The starting design is an 87-residue helical minibinder whose first two helices lie against its target, arsenate reductase/arsenical pump modifier.

Target sequence: MNKKVLILCTGNSCRSIIGEAVLNKYLDGVDAMSSGVKASGKVNPNAKKVLEANGLWRDDYHSKTLDKVIDIEFDLVVTVCDNAMESCPIFPKNTKVIHIGYEDPDGKEYSAFEKTLKLIKFELTPIVRMELGL

Starting binder: MSEEEREFEKALEEGKELVIEFVKKLGPNVDVTREDVKREFRRIFEDKVRDNGLEVKDDYKKKIEALAENQAEMYKVYNALRRLGWQ

From helix 1, the binder's Phe22, Lys25 and Leu26 cover a nonpolar patch formed by target Ile100, Pro126, Ile127 and Met130. From helix 2, its Glu40 pairs with target Arg129, and both helices meet target Phe122. Every structure and outcome here comes from computation, and none from an assay. Each round makes replacements in the incumbent, the best design so far.

Round 1 changes glutamate 40 to arginine. Besides its salt bridge to target Arg129, the glutamate touches target Pro126 and Met130. Predicted target engagement is greatly reduced, and the starting design stays. The variant has no reliable pose, probably because an attraction to Arg129 has become a repulsion.

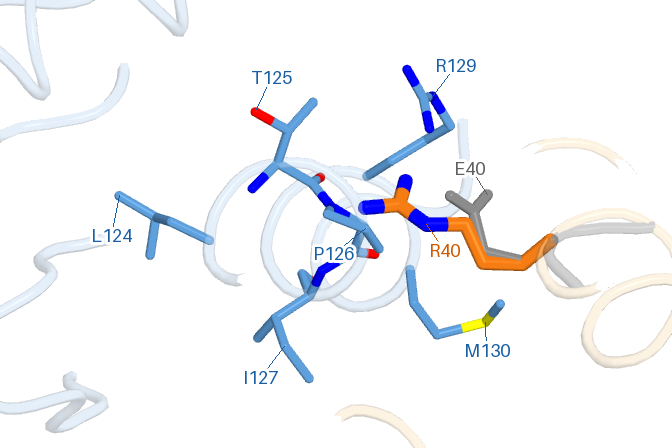
Glutamate 40 to arginine, overlaid on the earlier pose near target Pro126, Arg129 and Met130, with the old side chain gray, the new orange and the target blue. These views use one predicted model apiece and draw its polar contacts as dashes; a bond that most other predictions lack is treated as absent in the text.

Round 2 changes leucine 18 to asparagine and lysine 48 to tyrosine. Both original residues rest on target Phe122. The result is predicted to be a poorer binder than the incumbent. Both new side chains still reach Phe122, and Tyr48 adds target Lys118. A polar amide may suit the aromatic ring less than leucine does, though either replacement could be responsible.

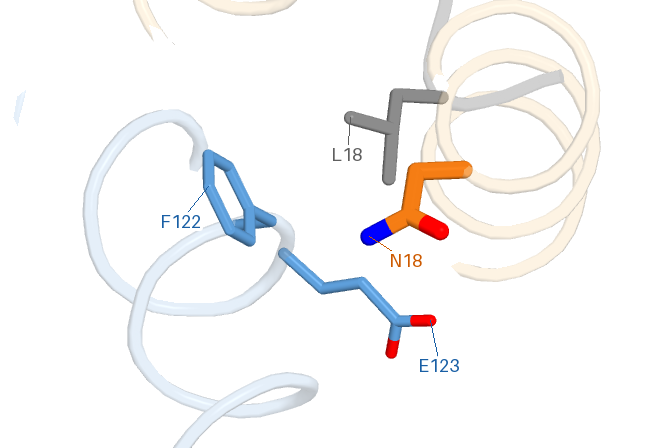
Leucine 18 to asparagine, beside target Phe122 and Glu123.

Round 3 changes phenylalanine 22 to lysine, leucine 26 to phenylalanine and arginine 43 to alanine. The first two share target Ile127 and Met130, while Arg43 sits near the like charge of target Arg129. This variant is expected to bind far more loosely, and it cannot be placed with confidence. A charge on the nonpolar patch is a plausible cause, but is not tested alone.

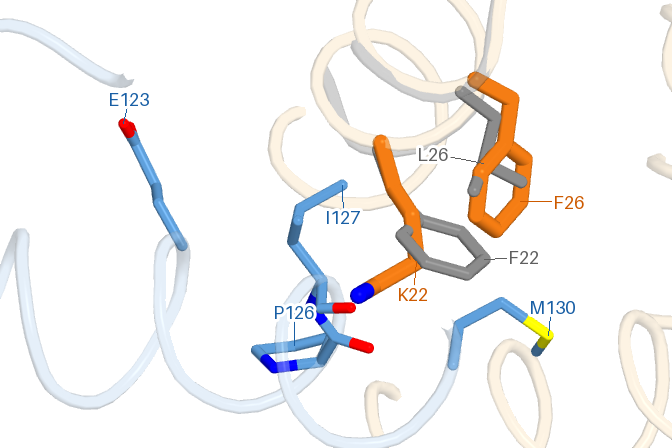
Phenylalanine 22 to lysine and leucine 26 to phenylalanine, overlaid on the earlier pose near target Pro126, Ile127 and Met130.

Round 4 changes only phenylalanine 22, which covers target Pro126, Ile127 and Met130, to tryptophan. The replacement is predicted to impair binding. Trp22 keeps those partners and hydrogen bonds to the backbone of target Glu123, but binder Leu26 loses Met130. The larger ring may disturb its neighbors more than the new bond repays.

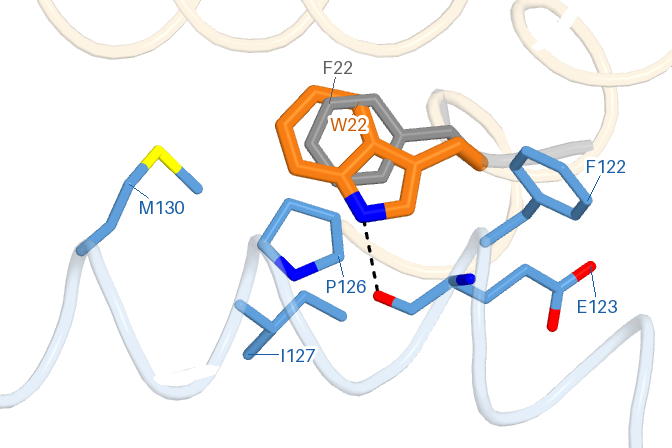
Phenylalanine 22 to tryptophan near target Glu123, Pro126 and Met130, with the old binder overlaid on the new pose.

Round 5 changes glutamate 21 to arginine, phenylalanine 22 to tyrosine and aspartate 36 to methionine. Glu21 grazes target Glu123, Phe22 covers the nonpolar patch, and Asp36 touches target Met130. Together, the replacements give a modelled affinity that is severely compromised. No dependable pose emerges. Burying tyrosine's hydroxyl could be costly, although the three effects cannot be separated.

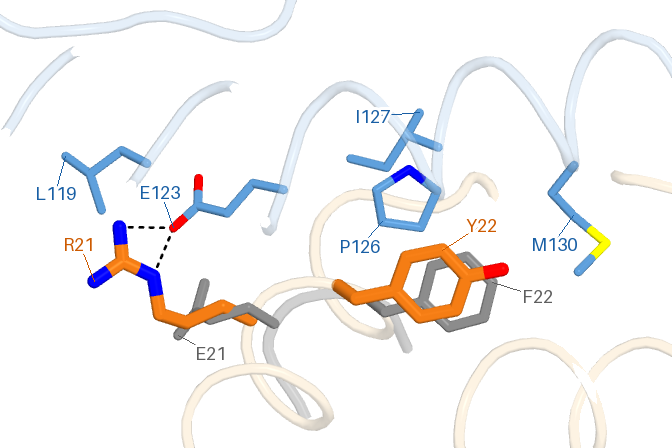
Phenylalanine 22 to tyrosine and glutamate 21 to arginine, near target Glu123, Pro126 and Ile127.

Round 6 changes isoleucine 20, a helix 1 residue with no lasting target contact, to lysine. Computationally, this variant binds more favorably, and it becomes the incumbent. Lys20 makes no lasting contact either, so the interface does not explain the gain.

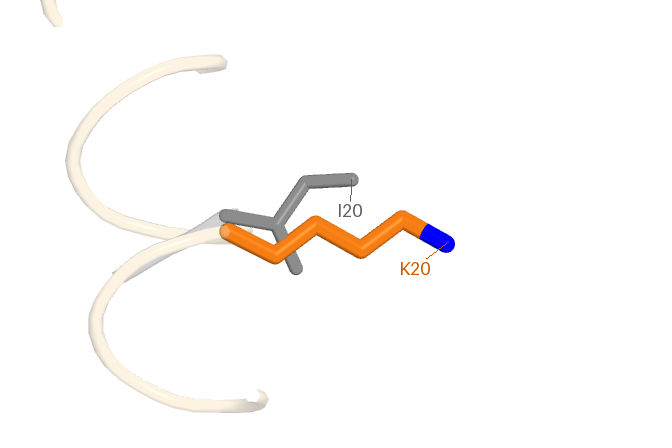
Isoleucine 20 to lysine, with no target residue close enough to draw.

Round 7 changes phenylalanine 22 to aspartate, lysine 25 to alanine and valine 37 to methionine. Alongside Phe22 on the patch, Lys25 lies against target Ile100 and Ile127, and Val37 against target Met130. Predicted engagement falls far below the incumbent's, with no trustworthy pose. Trading a ring for a carboxylate while shortening the lysine probably strips away much of the patch's nonpolar cover.

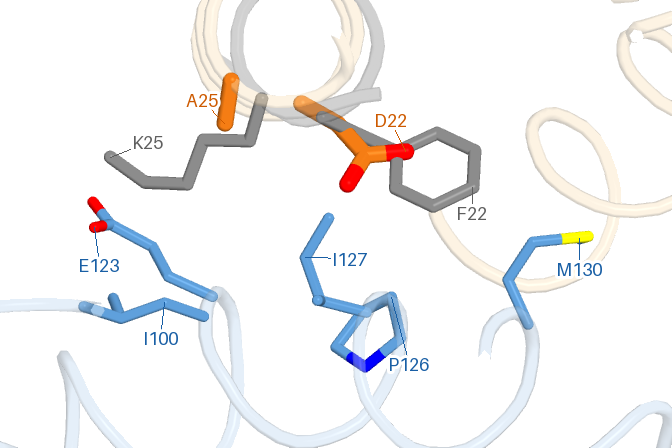
Phenylalanine 22 to aspartate and lysine 25 to alanine, overlaid on the earlier pose near target Ile100, Ile127 and Met130.

Round 8 changes lysine 25 to glutamate, glutamate 40 to tryptophan and aspartate 51 to methionine. Lys25 touches the two target isoleucines, while Glu40 and Asp51 form salt bridges with target Arg129 and Lys118, respectively. The prediction is a much poorer binder, whose placement is uncertain. Removing both acidic partners of the target's positive charges may be part of the reason.

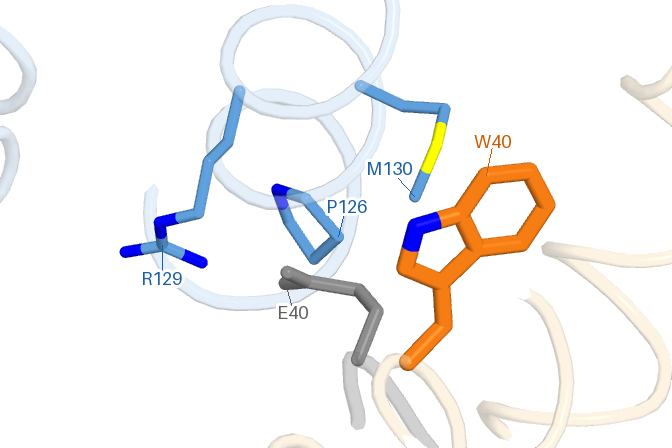
Glutamate 40 to tryptophan, overlaid on the earlier pose near target Pro126, Arg129 and Met130.

Round 9 changes threonine 33 to arginine in a loop, and lysine 61 to tryptophan and leucine 84 to alanine in helix 3. None of the originals touches the target consistently. The variant is expected to bind far more loosely, and it finds no convincing pose. Contacts offer no explanation, though the binder's own fold may be disturbed.

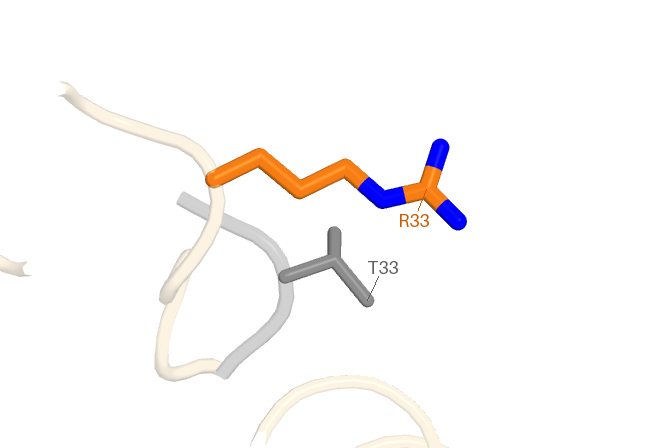
Threonine 33 to arginine, overlaid on the earlier pose, with no target residue in range.

Round 10 changes glutamate 21 to lysine and asparagine 70 to glutamate. Glu21 only brushes target Glu123, and Asn70 in helix 3 has no regular target partner. The pair is predicted to improve binding and is carried forward. Lys21 forms a salt bridge with Glu123, while Glu70 stays off the interface. Turning like charges into opposite ones is the likeliest reason, though Glu70 may contribute.

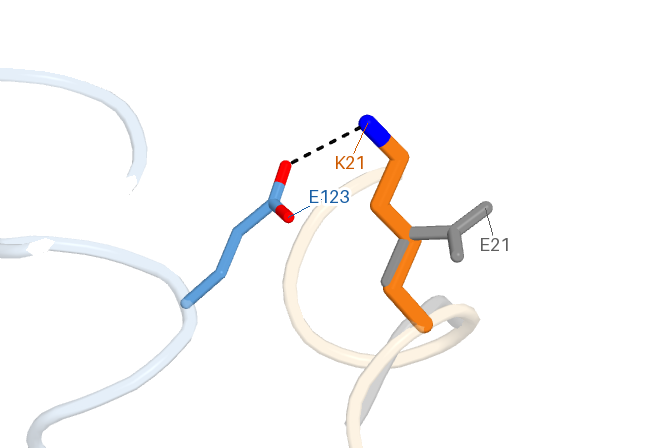
Glutamate 21 to lysine, beside target Glu123.

Round 11 changes leucine 18 to phenylalanine and aspartate 51 to methionine. Both originals touch target Phe122, and Asp51 also pairs with target Lys118. Introduced together, the replacements sharply lower the computed affinity. Both still meet Phe122, but the Lys118 bridge disappears, as does the one from binder Lys21 to target Glu123. These losses may outweigh a new hydrogen bond from binder Lys25 to the backbone of target Gly101.

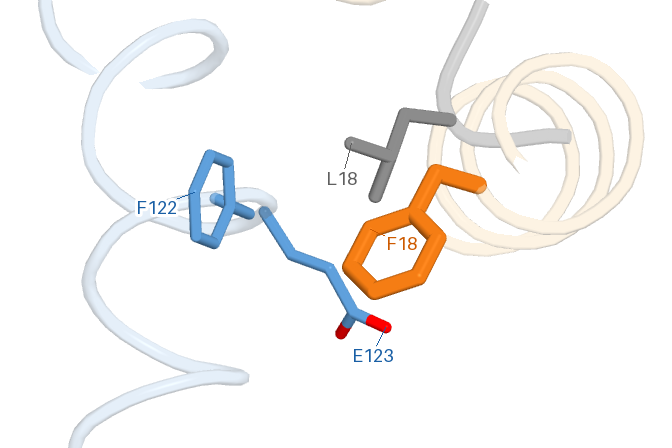
Leucine 18 to phenylalanine, beside target Phe122 and Glu123.

Round 12 changes lysine 21 to serine, lysine 48 to leucine and lysine 63 to leucine. Lys21 pairs with target Glu123, Lys48 rests on target Phe122, and Lys63 in helix 3 is off the interface. In the computation, this variant binds more favorably and takes over as incumbent. Ser21 hydrogen bonds to Glu123, Leu48 keeps Phe122, and Leu63 has no stable target contact. Binder Glu14 and Leu18 gain target Lys118, while binder Leu26 and Val37 lose target Met130. The benefit may lie in this shifted fit, and no single replacement can claim it.

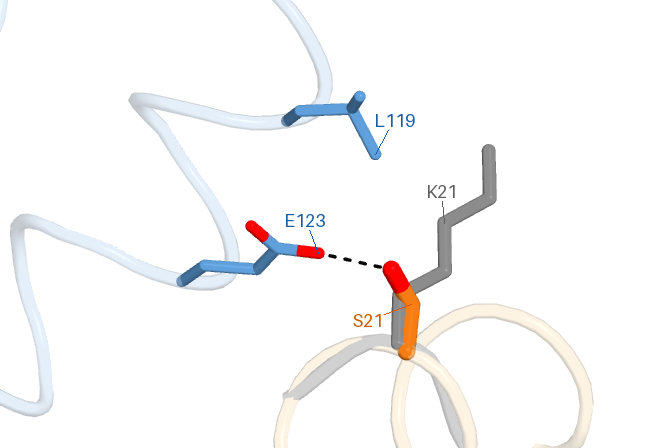
Lysine 21 to serine near target Leu119 and Glu123, with the old binder overlaid on the new pose.

Round 13 changes aspartate 36, which touches target Met130 from helix 2, to asparagine. The predicted effect on engagement is a large reduction. Asn36 still meets Met130, but binder Leu18 loses target Lys118 and binder Lys25 loses target Ile127. The two side chains are nearly the same size, so the negative charge may matter, although the local contacts do not show why.

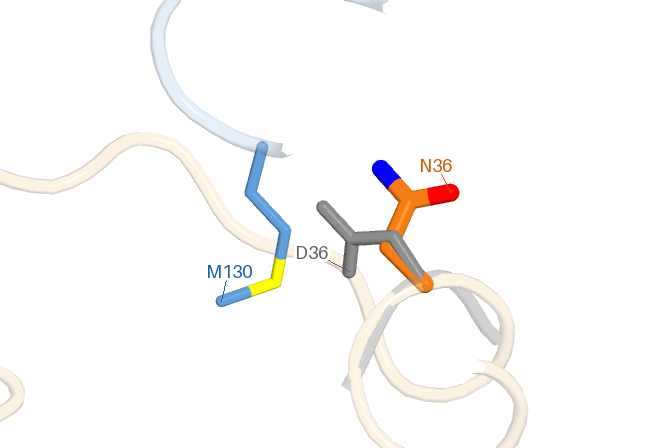
Aspartate 36 to asparagine, beside target Met130.

Round 14 changes phenylalanine 22 to tyrosine and lysine 25 to methionine. Both originals sit on the nonpolar patch, and in this incumbent Lys25 also bonds to the target's Gly101 backbone and Glu123 side chain. The result is modelled as a far poorer binder. Met25 keeps target Ile100 and Ile127 but lacks the charged tip for those bonds, and Tyr22 loses target Glu123 and Met130. Either loss could account for the drop.

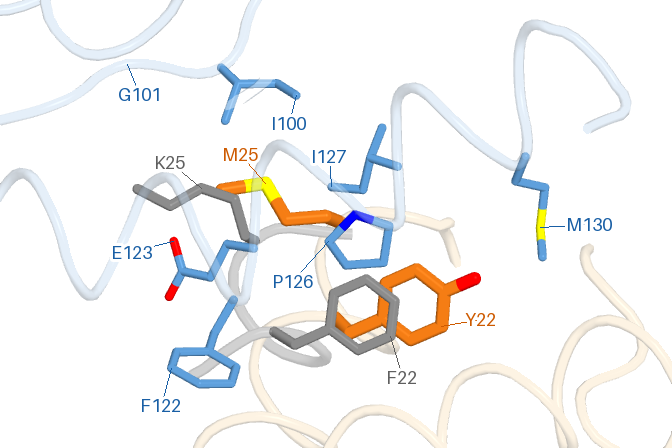
Lysine 25 to methionine and phenylalanine 22 to tyrosine, near target Ile100, Gly101, Glu123 and Ile127.

Round 15 changes valine 37, now in only glancing contact with target Met130, to aspartate. The variant is expected to hold the target much more loosely. Asp37 likewise just skims Met130, but binder Asp36 loses that residue, and binder Lys25 loses target Gly101 and Ile127. A carboxylate beside the nonpolar patch may unsettle how the two helices sit.

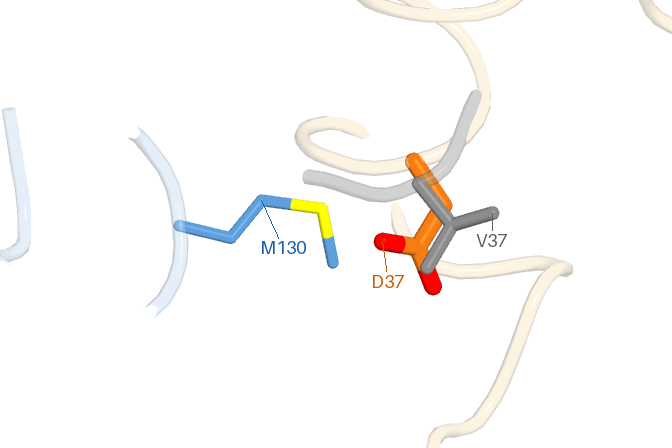
Valine 37 to aspartate, beside target Met130.

Round 16 changes lysine 25 to arginine and leucine 81 to aspartate. Lys25 makes both polar and nonpolar target contacts, whereas Leu81 in helix 3 makes none that persist. The pair is predicted to impair binding severely. Arg25 preserves the bonds to target Gly101 and Glu123 but leaves target Ile100 and Ile127. That lost packing may be responsible, or Asp81 may destabilize the fold.

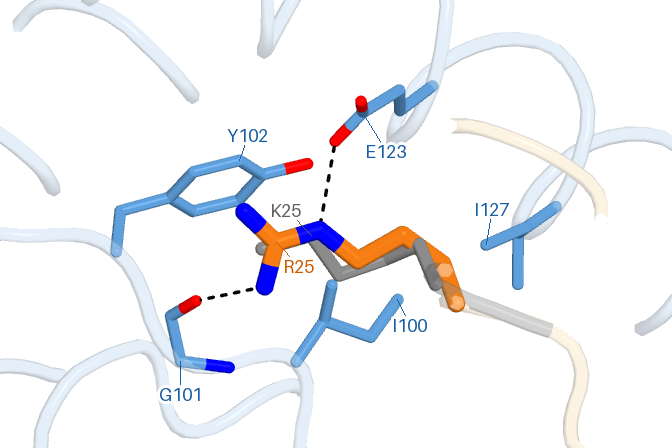
Lysine 25 to arginine, among target Ile100, Gly101, Tyr102, Glu123 and Ile127.

Round 17 changes isoleucine 44, which meets target Phe122 from helix 2, to tyrosine. This replacement leaves the computed affinity badly compromised. Tyr44 still reaches Phe122, but binder Phe22 and Asp36 lose target Met130, and binder Lys25 loses target Ile127. The bulkier ring may lever the binder away from the patch.

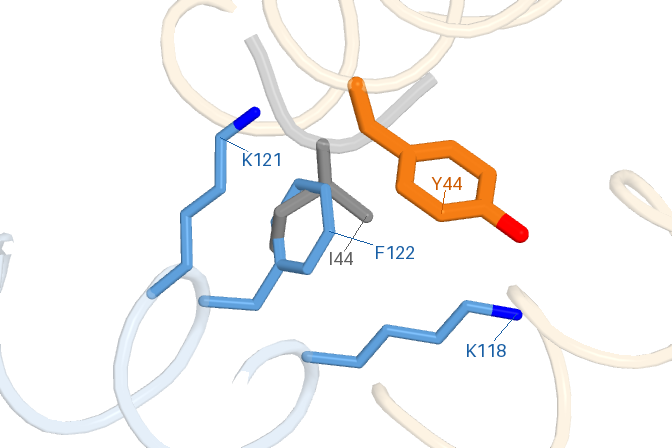
Isoleucine 44 to tyrosine near target Lys118, Lys121 and Phe122, with the old binder overlaid on the new pose.

Round 18 changes glutamate 7 to arginine and leucine 48 back to lysine. Glu7 in helix 1 is off the interface, and Leu48 lies on target Phe122. Computationally, the variant binds comparably to the incumbent, which is retained. Arg7 gains no lasting contact, and Lys48 still meets Phe122, presumably through its hydrocarbon stem. Salt bridges from binder Glu14 and Asp51 to target Lys118 and Lys121 disappear, which suggests that they are dispensable here.

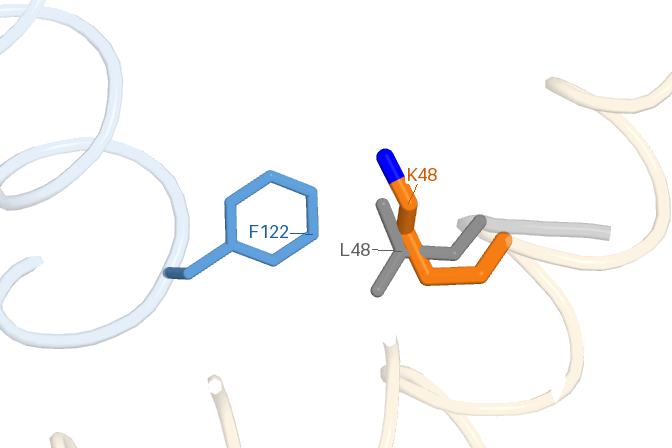
Leucine 48 to lysine, beside target Phe122.

The best design overall is the incumbent from round 12. Relative to the start, it changes isoleucine 20 to lysine, glutamate 21 to serine, lysines 48 and 63 to leucine, and asparagine 70 to glutamate. It is predicted to bind far better than the start, with a confidently modelled interface.

Final binder: MSEEEREFEKALEEGKELVKSFVKKLGPNVDVTREDVKREFRRIFEDLVRDNGLEVKDDYKKLIEALAEEQAEMYKVYNALRRLGWQ

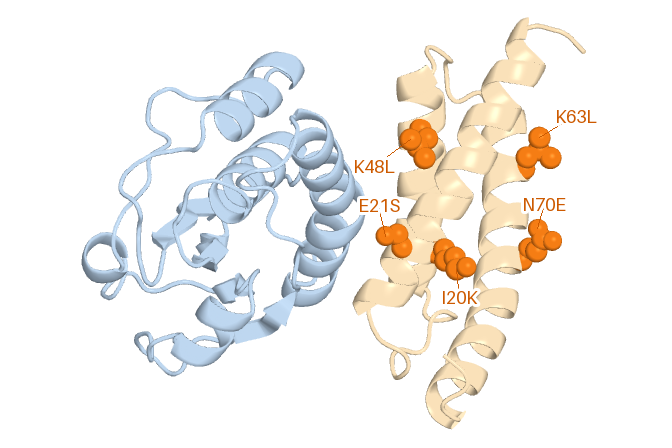
The whole final complex, with the target pale blue, the binder pale orange and the side chains that differ from the start as orange spheres.

Against this target, the predictions favor close nonpolar packing bordered by specific polar contacts. Binder position 22 does best as phenylalanine, over target Pro126, Ile127 and Met130. Position 25 appears to suit lysine, whose stem covers target Ile100 and Ile127 while its tip reaches target Gly101 and Glu123, although it is never replaced alone. On helix 2, single replacements support aspartate at 36, valine at 37, glutamate at 40 opposite target Arg129, and isoleucine at 44 against target Phe122.

There is more freedom at binder position 21, where serine or lysine can engage target Glu123, and at 48, where leucine or lysine can lie on target Phe122. The predictions disfavor extra bulk at 22 or 44, new charges at 22 or 37, and loss of the acids at 36 and 40. Positions away from the interface also call for care, since replacements there move predicted binding in both directions.